# Side-chain swaps in a minibinder against YjbR

The target is the YjbR protein: MSATGDDVRAYALSLAETSEQFAWGMPIFRVAGKLFLTLPENETSMAVRCPAVDRDELVVAEPEKFWIAAHEANNPWVRVRLAALDDRDELEAIVLDSWRQAAPRHLLDDAE

The starting binder: NPNEKLTEEEAKELLRLVIEIYEEYEDELSEEQKDAFMLIGNFVEQRGGEITMEQVEEVLEAVRRILER

This is the structural model for those sequences.
């Protein structure tokens, strides 16, 4: 699919205690106050939390979809090219995984 | 001149500076402070040669405020 920032926004805001704000020239998303997603580059990509081992594997396996921004190399984040995603299920899985890494424990018990 | 824009090389130097400061202090930063550094990095990266001198001051002030906490 050719996913957009609106697709990301709609799904992210459906998740519990998730809010959008505008900061540093881009939309950002927090769950219970903790950052888990940004929409940089005029919403053509997103940055999401991703453990470094998993991130390195994704970049090798699917470089058309995933890359590492220089200033994020020492943090567990990965960049996702939205237009390259296969379908909505893939989009939602990536967003949800990031949300789960940031969400407080009481949300994880309920969301599972 | 607050409205004067950086060259592309100067913008790359600013991003490099932000990264170097982050790397120097990262062991002392909370998760919230690390997130704040990342957002500043995103701003510098995507603006490049569109960054004004006023915005350089905003970036540096934001970094300073993070480190003072």
């Amino acid at each position: 699919m050719s996913a957009t920032g609106d697709d990301v926004r709609a799904y992210a805001l459906s998740l519990a205690e998730t809010s959008e704000q505008f900061a540093w020239g881009m939309p950002i998303f927090r769950v219970a106050g903790k950052l888990f997603l940004t929409l940089p580059e005029n919403e053509t990509s997103m940055a999401v939390r991703c453990p470094a081992v998993d991130r390195d594997e994704l970049v090798v396996a699917e470089p058309e979809k995933f890359w590492i921004a220089a200033h994020e190399a020492n943090n567990p984040w990965v960049r996702v090219r939205l237009a390259a995603l296969d379908d909505r299920d893939e989009l939602e899985a990536i967003v949800l995984d990031s949300w789960r890494q940031a969400a407080p424990r009481h949300l994880l018990d309920d969301a599972e | 001149n607050p409205n004067e824009k950086l060259t592309e090389e100067e913008a790359k130097e600013l991003l490099r500076l932000v990264i170097e400061i982050y790397e120097e202090y990262e062991d002392e930063l909370s998760e919230e402070q690390k997130d704040a550094f990342m957002l500043i990095g995103n701003f510098v990266e995507q603006r490049g040669g569109e960054i004004t001198m006023e915005q350089v001051e905003e970036v540096l002030e934001a970094v300073r405020r993070i480190l003072e906490r």

All structures and binding outcomes here are computed predictions, and none has been measured.

## Y22→F/E23→K/L39→M/Q46→E

Predicted effect of Y22→F/E23→K/L39→M/Q46→E: probable impairment. Binder positions 22 and 23, in helix 1, lose their hydrogen bonds to target N75 and N74. In helix 2, M39 adds contact with target M26 and E46 reaches the backbone of target N42. The losses may outweigh these gains, but no swap is isolated. The starting design remains the baseline, the best design so far.

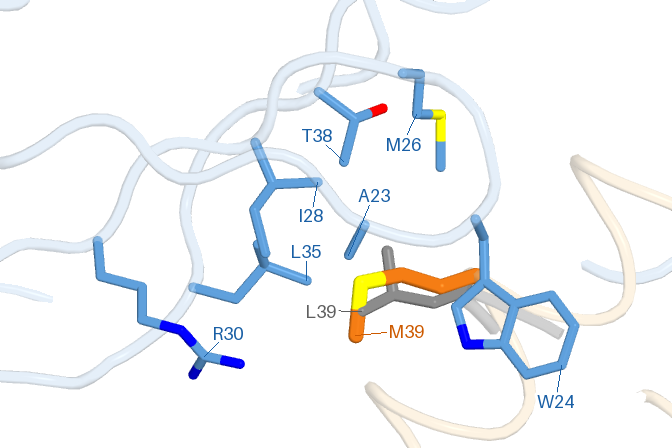
L39→M near target W24, M26, I28 and L35, with the old side chain gray, the new one orange and target residues blue. Each close-up shows one of several predicted models, with close polar atoms joined by dashes; the discussion ignores those that don't recur across predictions.

## E31→Q/G41→D/E45→S/A62→L

The computed verdict on E31→Q/G41→D/E45→S/A62→L is greatly reduced binding. The salt bridges from binder E31 and E45 to target R49 and R79 disappear. The new D41 pairs with target R79 but sits near the like charge of target E72, and the binder shifts position. Disturbed charge pairing is a plausible cause.

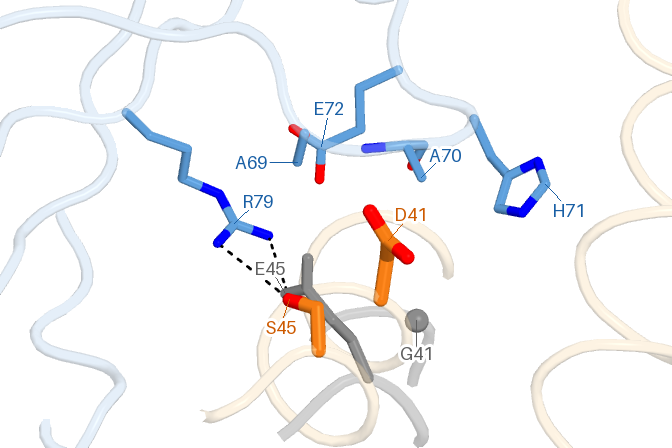
G41→D/E45→S near target H71, E72 and R79.

## L15→P/K34→A/D35→I/I40→K

For the L15→P/K34→A/D35→I/I40→K mutant, predicted binding is far weaker than the baseline's. No reliable bound arrangement emerges, so any explanation is inference. Isoleucine cannot keep binder D35's salt bridge to target R49, lysine puts a charge where binder I40 meets target W24, and proline may disrupt helix 1.

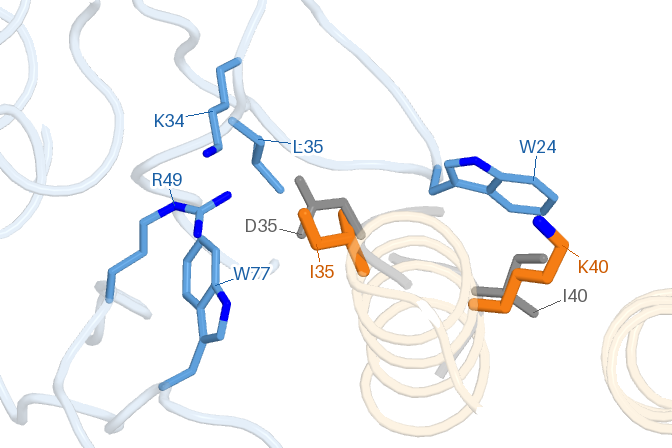
D35→I/I40→K with target W24, L35, R49 and W77.

## R47→K

Modelled binding after R47→K remains comparable. This helix 2 position keeps its positive charge, and neither side chain holds a lasting contact with the target.

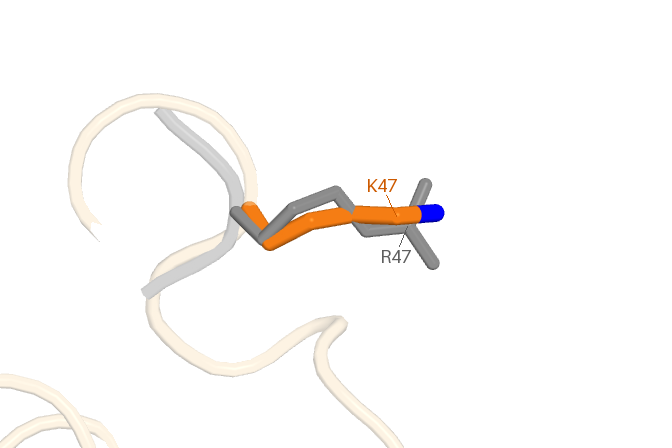
R47→K, with no target residue near enough to draw.

## I40→V

Carrying I40→V, the binder is expected to attach with about equal firmness. Valine is a carbon smaller but still reaches target W24 from helix 2, which appears sufficient.

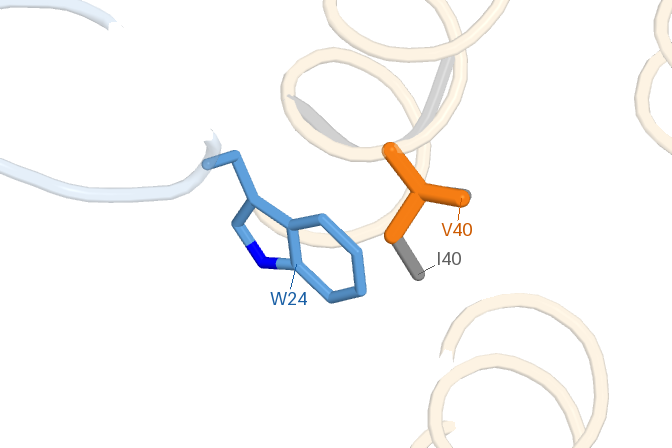
I40→V beside target W24.

## L60→F

L60→F in the binder: predicted to be on par with the baseline. This helix 3 position does not engage the target with either residue. Binder Q46 picks up contact with target P40, without evident benefit.

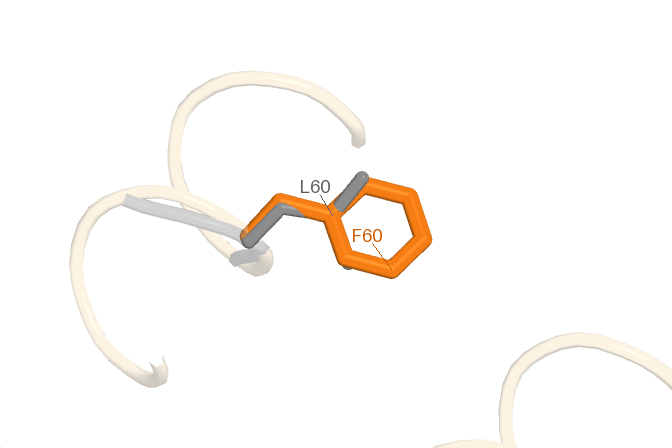
L60→F, with no target residue close enough to show.

## E13→Q

Predicted effect of E13→Q: probably a wash. The swap removes a charge from helix 1 at a position with no steady partner on the target.

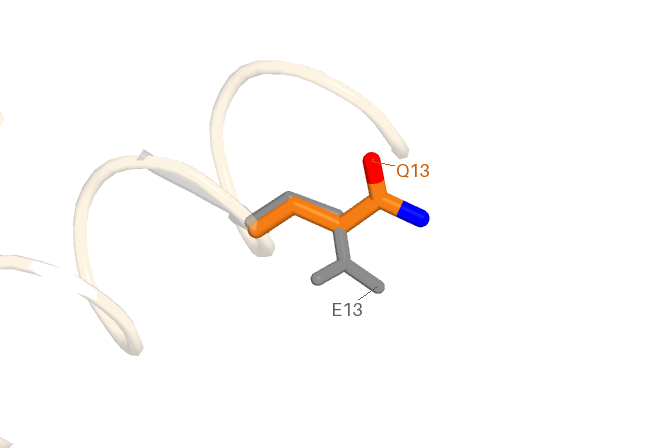
E13→Q, with no target residue within drawing range.

## A62→E

The computed verdict on A62→E is essentially unchanged binding. Glutamate in helix 3 lies against target W24 as alanine does, perhaps through its methylene groups. That ring gains contact with binder V59 and loses it with binder L39.

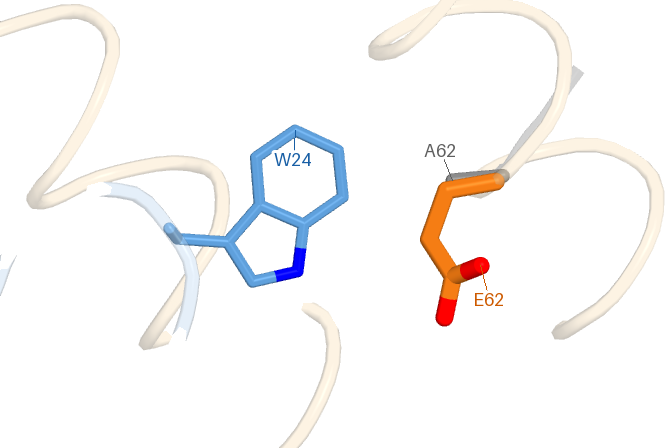
A62→E beside target W24.

## L15→N

For the L15→N mutant, predicted binding is level with the baseline's. Leucine in helix 1 only grazes target H71, whereas asparagine rests against it and forms a hydrogen bond. Other contacts form nearby, but binder I19, L39 and N42 lose their packing with target A70, W24 and M26, respectively. The lost packing may cancel the polar gains.

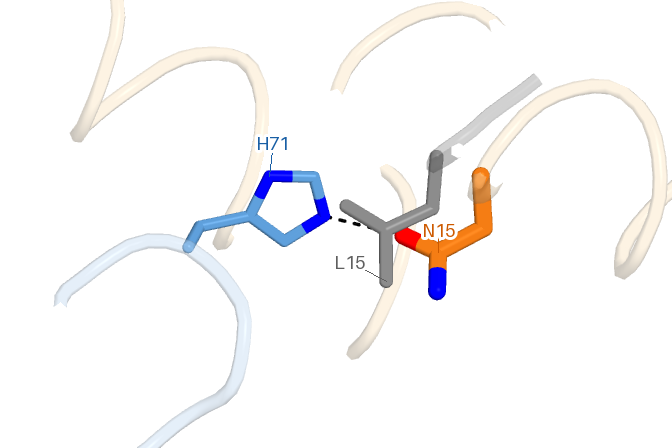
L15→N beside target H71.

## F43→Y

Modelled binding after F43→Y stays about the same. Either aromatic ring on helix 2 lies against target W24, and the added hydroxyl finds no hydrogen-bond partner on the target.

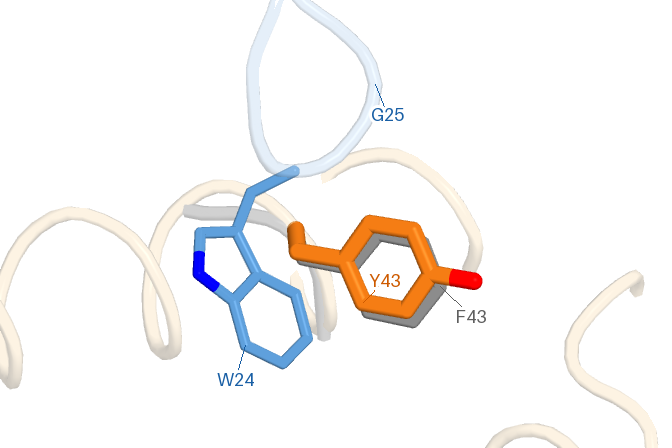
F43→Y near target W24 and G25.

## E31→K

Carrying E31→K, the binder is expected to attach less firmly. Glutamate in helix 2 forms a salt bridge with target R49, while lysine makes no lasting contact. This suggests that a positive charge is a poor fit near the target's basic R49 and K34.

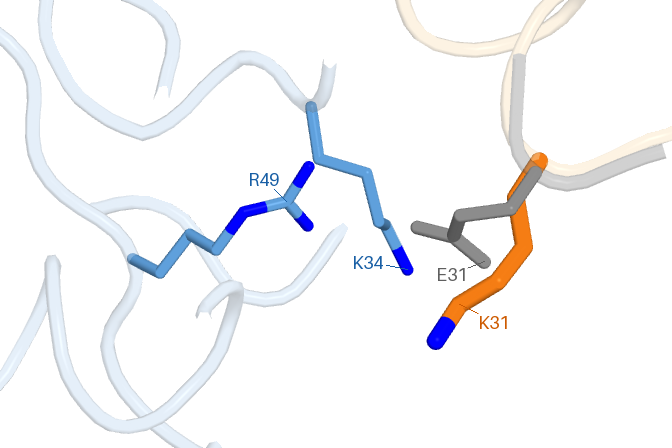
E31→K near target K34 and R49.

## N42→S

N42→S in the binder: predicted to bind better than the baseline. Serine keeps this helix 2 position against target M26 and H71 and retains the backbone hydrogen bond to H71, although asparagine's side-chain bonds to target H71 and R79 go.

Binder M38's backbone and E45 now hydrogen-bond to target H71. Binder E45 also escapes the like charge of target E41, while losing its salt bridge to target R79. The smaller residue may let the helix settle better around the histidine. This mutant becomes the baseline.

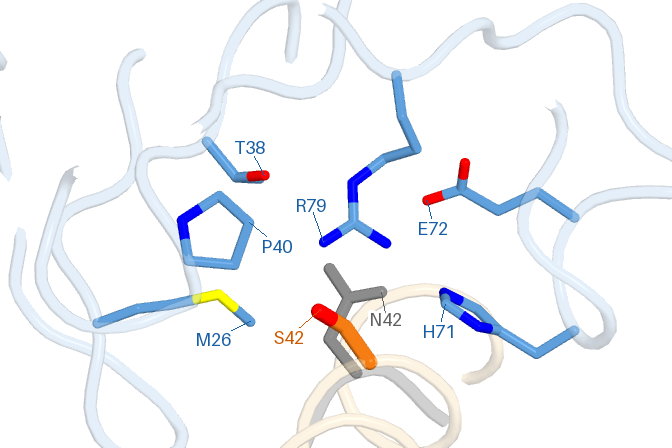
N42→S among target M26, H71, E72 and R79.

## E23→N/K34→Q/L39→M/I40→V

Predicted effect of E23→N/K34→Q/L39→M/I40→V: probable impairment. The swapped positions keep their partners, and binder M39 adds target W24. Binder M38 and E45 lose their hydrogen bonds to target H71, but S42 gains one and E31 gains salt bridges, so the contacts give no clear explanation. Both mutants containing L39→M fare worse, though neither isolates it.

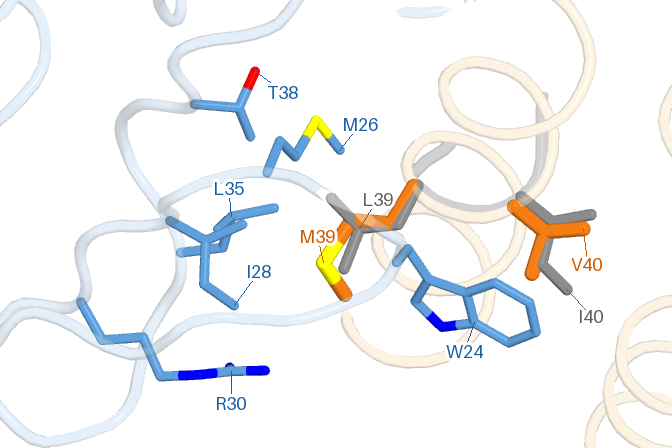
L39→M/I40→V near target W24, M26, I28 and L35.

## L15→I/E23→L/E26→A/L39→V

The computed verdict on L15→I/E23→L/E26→A/L39→V is reduced binding. Binder L39 nestles against target M26, I28 and L35, a hydrophobic patch that the shorter valine only brushes. Binder position 23 also trades its hydrogen bond with target N74 for nonpolar contact, and positions 15 and 26 lose their faint contacts. Any of these could contribute.

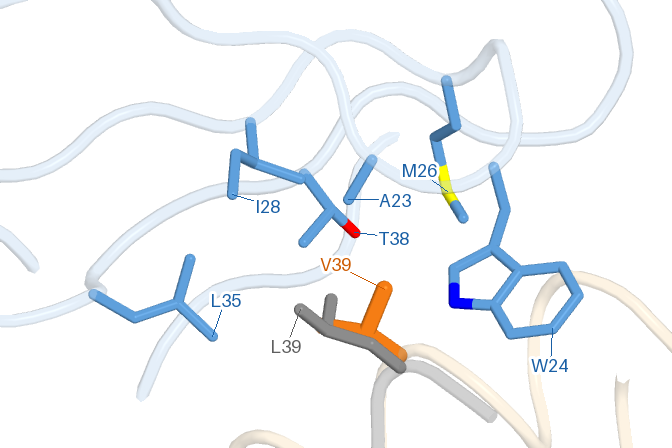
L39→V near target W24, M26, I28 and L35.

## I19→G

For the I19→G mutant, predicted binding is weaker than the baseline's. Isoleucine in helix 1 covers target A70 and H71, and glycine has no side chain to do so. Lost packing is the likely reason, perhaps compounded by glycine's tendency to loosen helices.

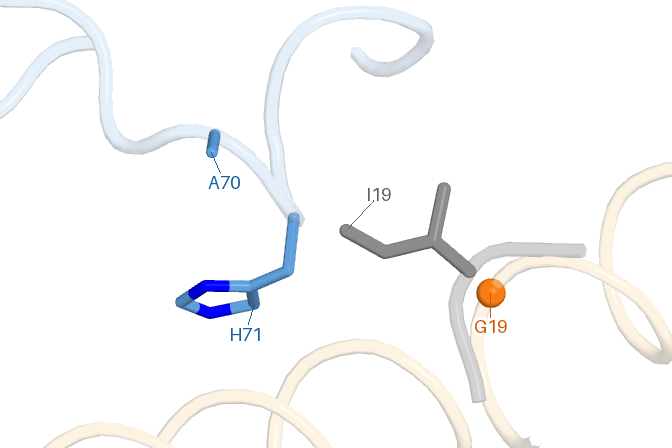
I19→G beside target A70 and H71.

## M38→I

Modelled binding after M38→I improves. Isoleucine in helix 2 keeps methionine's contacts with target E72 and W77 and adds target N75. Its backbone no longer bonds to target H71, but binder S42 gains a hydrogen bond to that histidine and binder L15 closes against it. A less flexible, branched side chain may fit this surface better. The baseline now carries M38→I/N42→S.

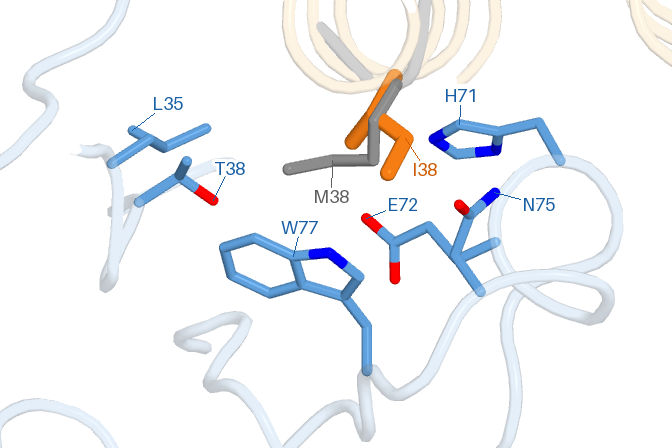
M38→I among target H71, E72, N75 and W77.

## L15→P/S42→E/Q46→M/E58→R

Carrying L15→P/S42→E/Q46→M/E58→R, the binder is expected to attach less firmly. Proline loses contact with target H71 and may distort helix 1. Binder E42 gains a hydrogen bond to target T38 but brings a negative charge close to target E72. Methionine cannot keep binder Q46's bond to the backbone of target E41, while binder position 58 still touches target W24. The blame cannot be assigned to one swap.

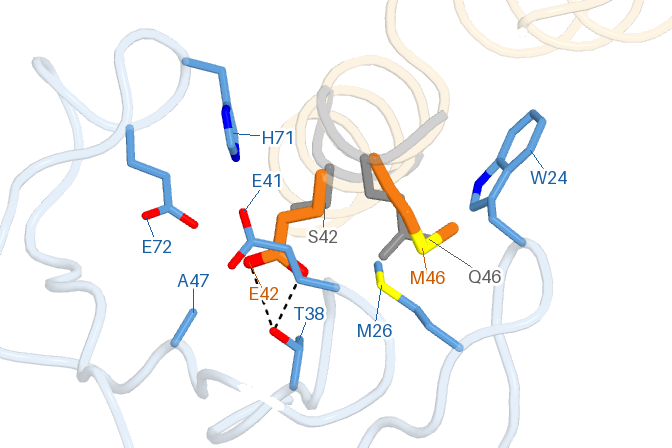
S42→E/Q46→M near target M26, T38, E41, H71 and E72.

## I40→V on the M38→I/N42→S baseline

I40→V in this binder: predicted to be on par with the baseline. Valine again preserves the contact with target W24, even with the neighbouring swaps in place. The baseline keeps I40.

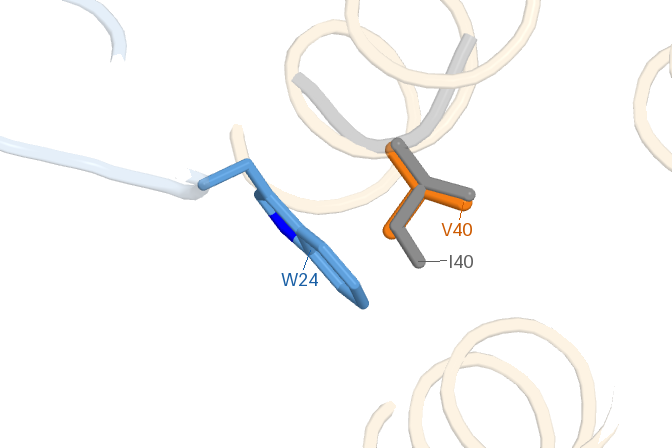
I40→V next to target W24.

## L15→Y/Y22→F/Q55→D/E58→R

Predicted effect of L15→Y/Y22→F/Q55→D/E58→R: probable improvement. Where leucine touches only target H71, binder Y15 spans target A70 and H71 and hydrogen-bonds to the histidine's backbone and side chain. Binder F22 rests against target N75 instead of hydrogen-bonding to it. In helix 3, D55 stays off the interface and R58 keeps contact with target W24.

Tyrosine's combination of ring and hydroxyl is an attractive explanation, but it is never tested alone. All four swaps are kept.

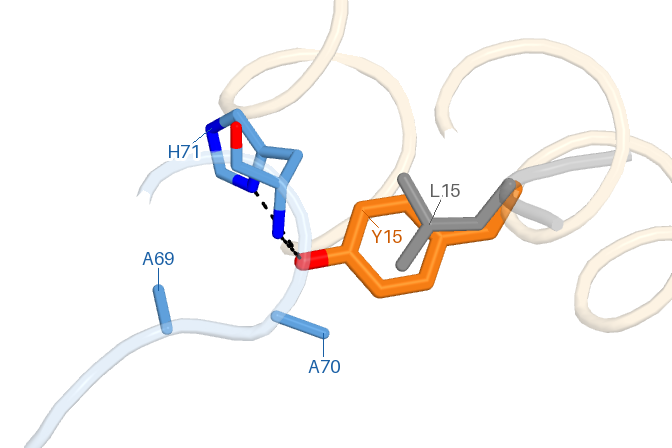
L15→Y beside target A69, A70 and H71.

## What YjbR wants from a binder

The best design carries L15→Y/Y22→F/M38→I/N42→S/Q55→D/E58→R. It is predicted to bind far better than the start, with a confidently modelled interface.

Its sequence: NPNEKLTEEEAKELYRLVIEIFEEYEDELSEEQKDAFILIGSFVEQRGGEITMEDVERVLEAVRRILER

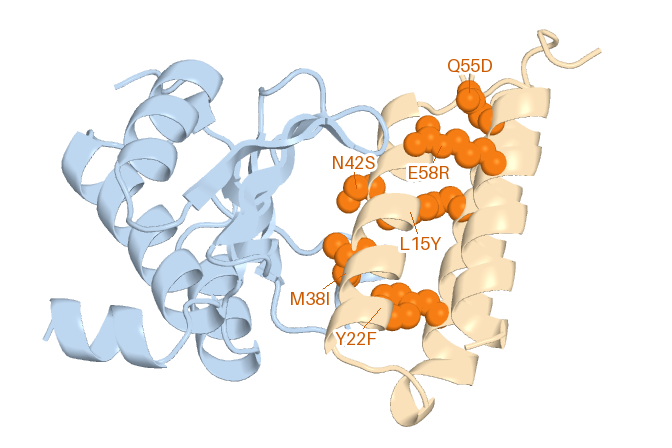
The final complex, with the target pale blue, the binder pale orange and side chains that differ from the start as orange spheres.

The predictions favor surrounding target H71. That means a hydrophobic side chain at binder position 19, a small serine at 42, and isoleucine at 38 against the adjacent target E72 and W77, each supported by a single swap. Tyrosine at 15 and phenylalanine at 22 also appear suitable, with support only from a combined mutant.

Along the target's hydrophobic W24, I28 and L35, the favored binder has leucine at 39, isoleucine or valine at 40, and an aromatic ring at 43. Binder positions 58 and 62 also touch target W24 and can accommodate charged residues. For polar contacts, the best model retains binder D35 and E45 opposite target R49 and R79, and binder Q46 bonded to the target backbone.

The predictions argue directly against glycine at binder position 19 and lysine at 31. Combined mutants also cast suspicion on proline at 15, methionine or valine at 39, lysine at 40, acids at 41 or 42 near target E72, and removing the acids at 35 or 45. The swaps away from the interface, at 13, 47 and 60, bring no predicted gain.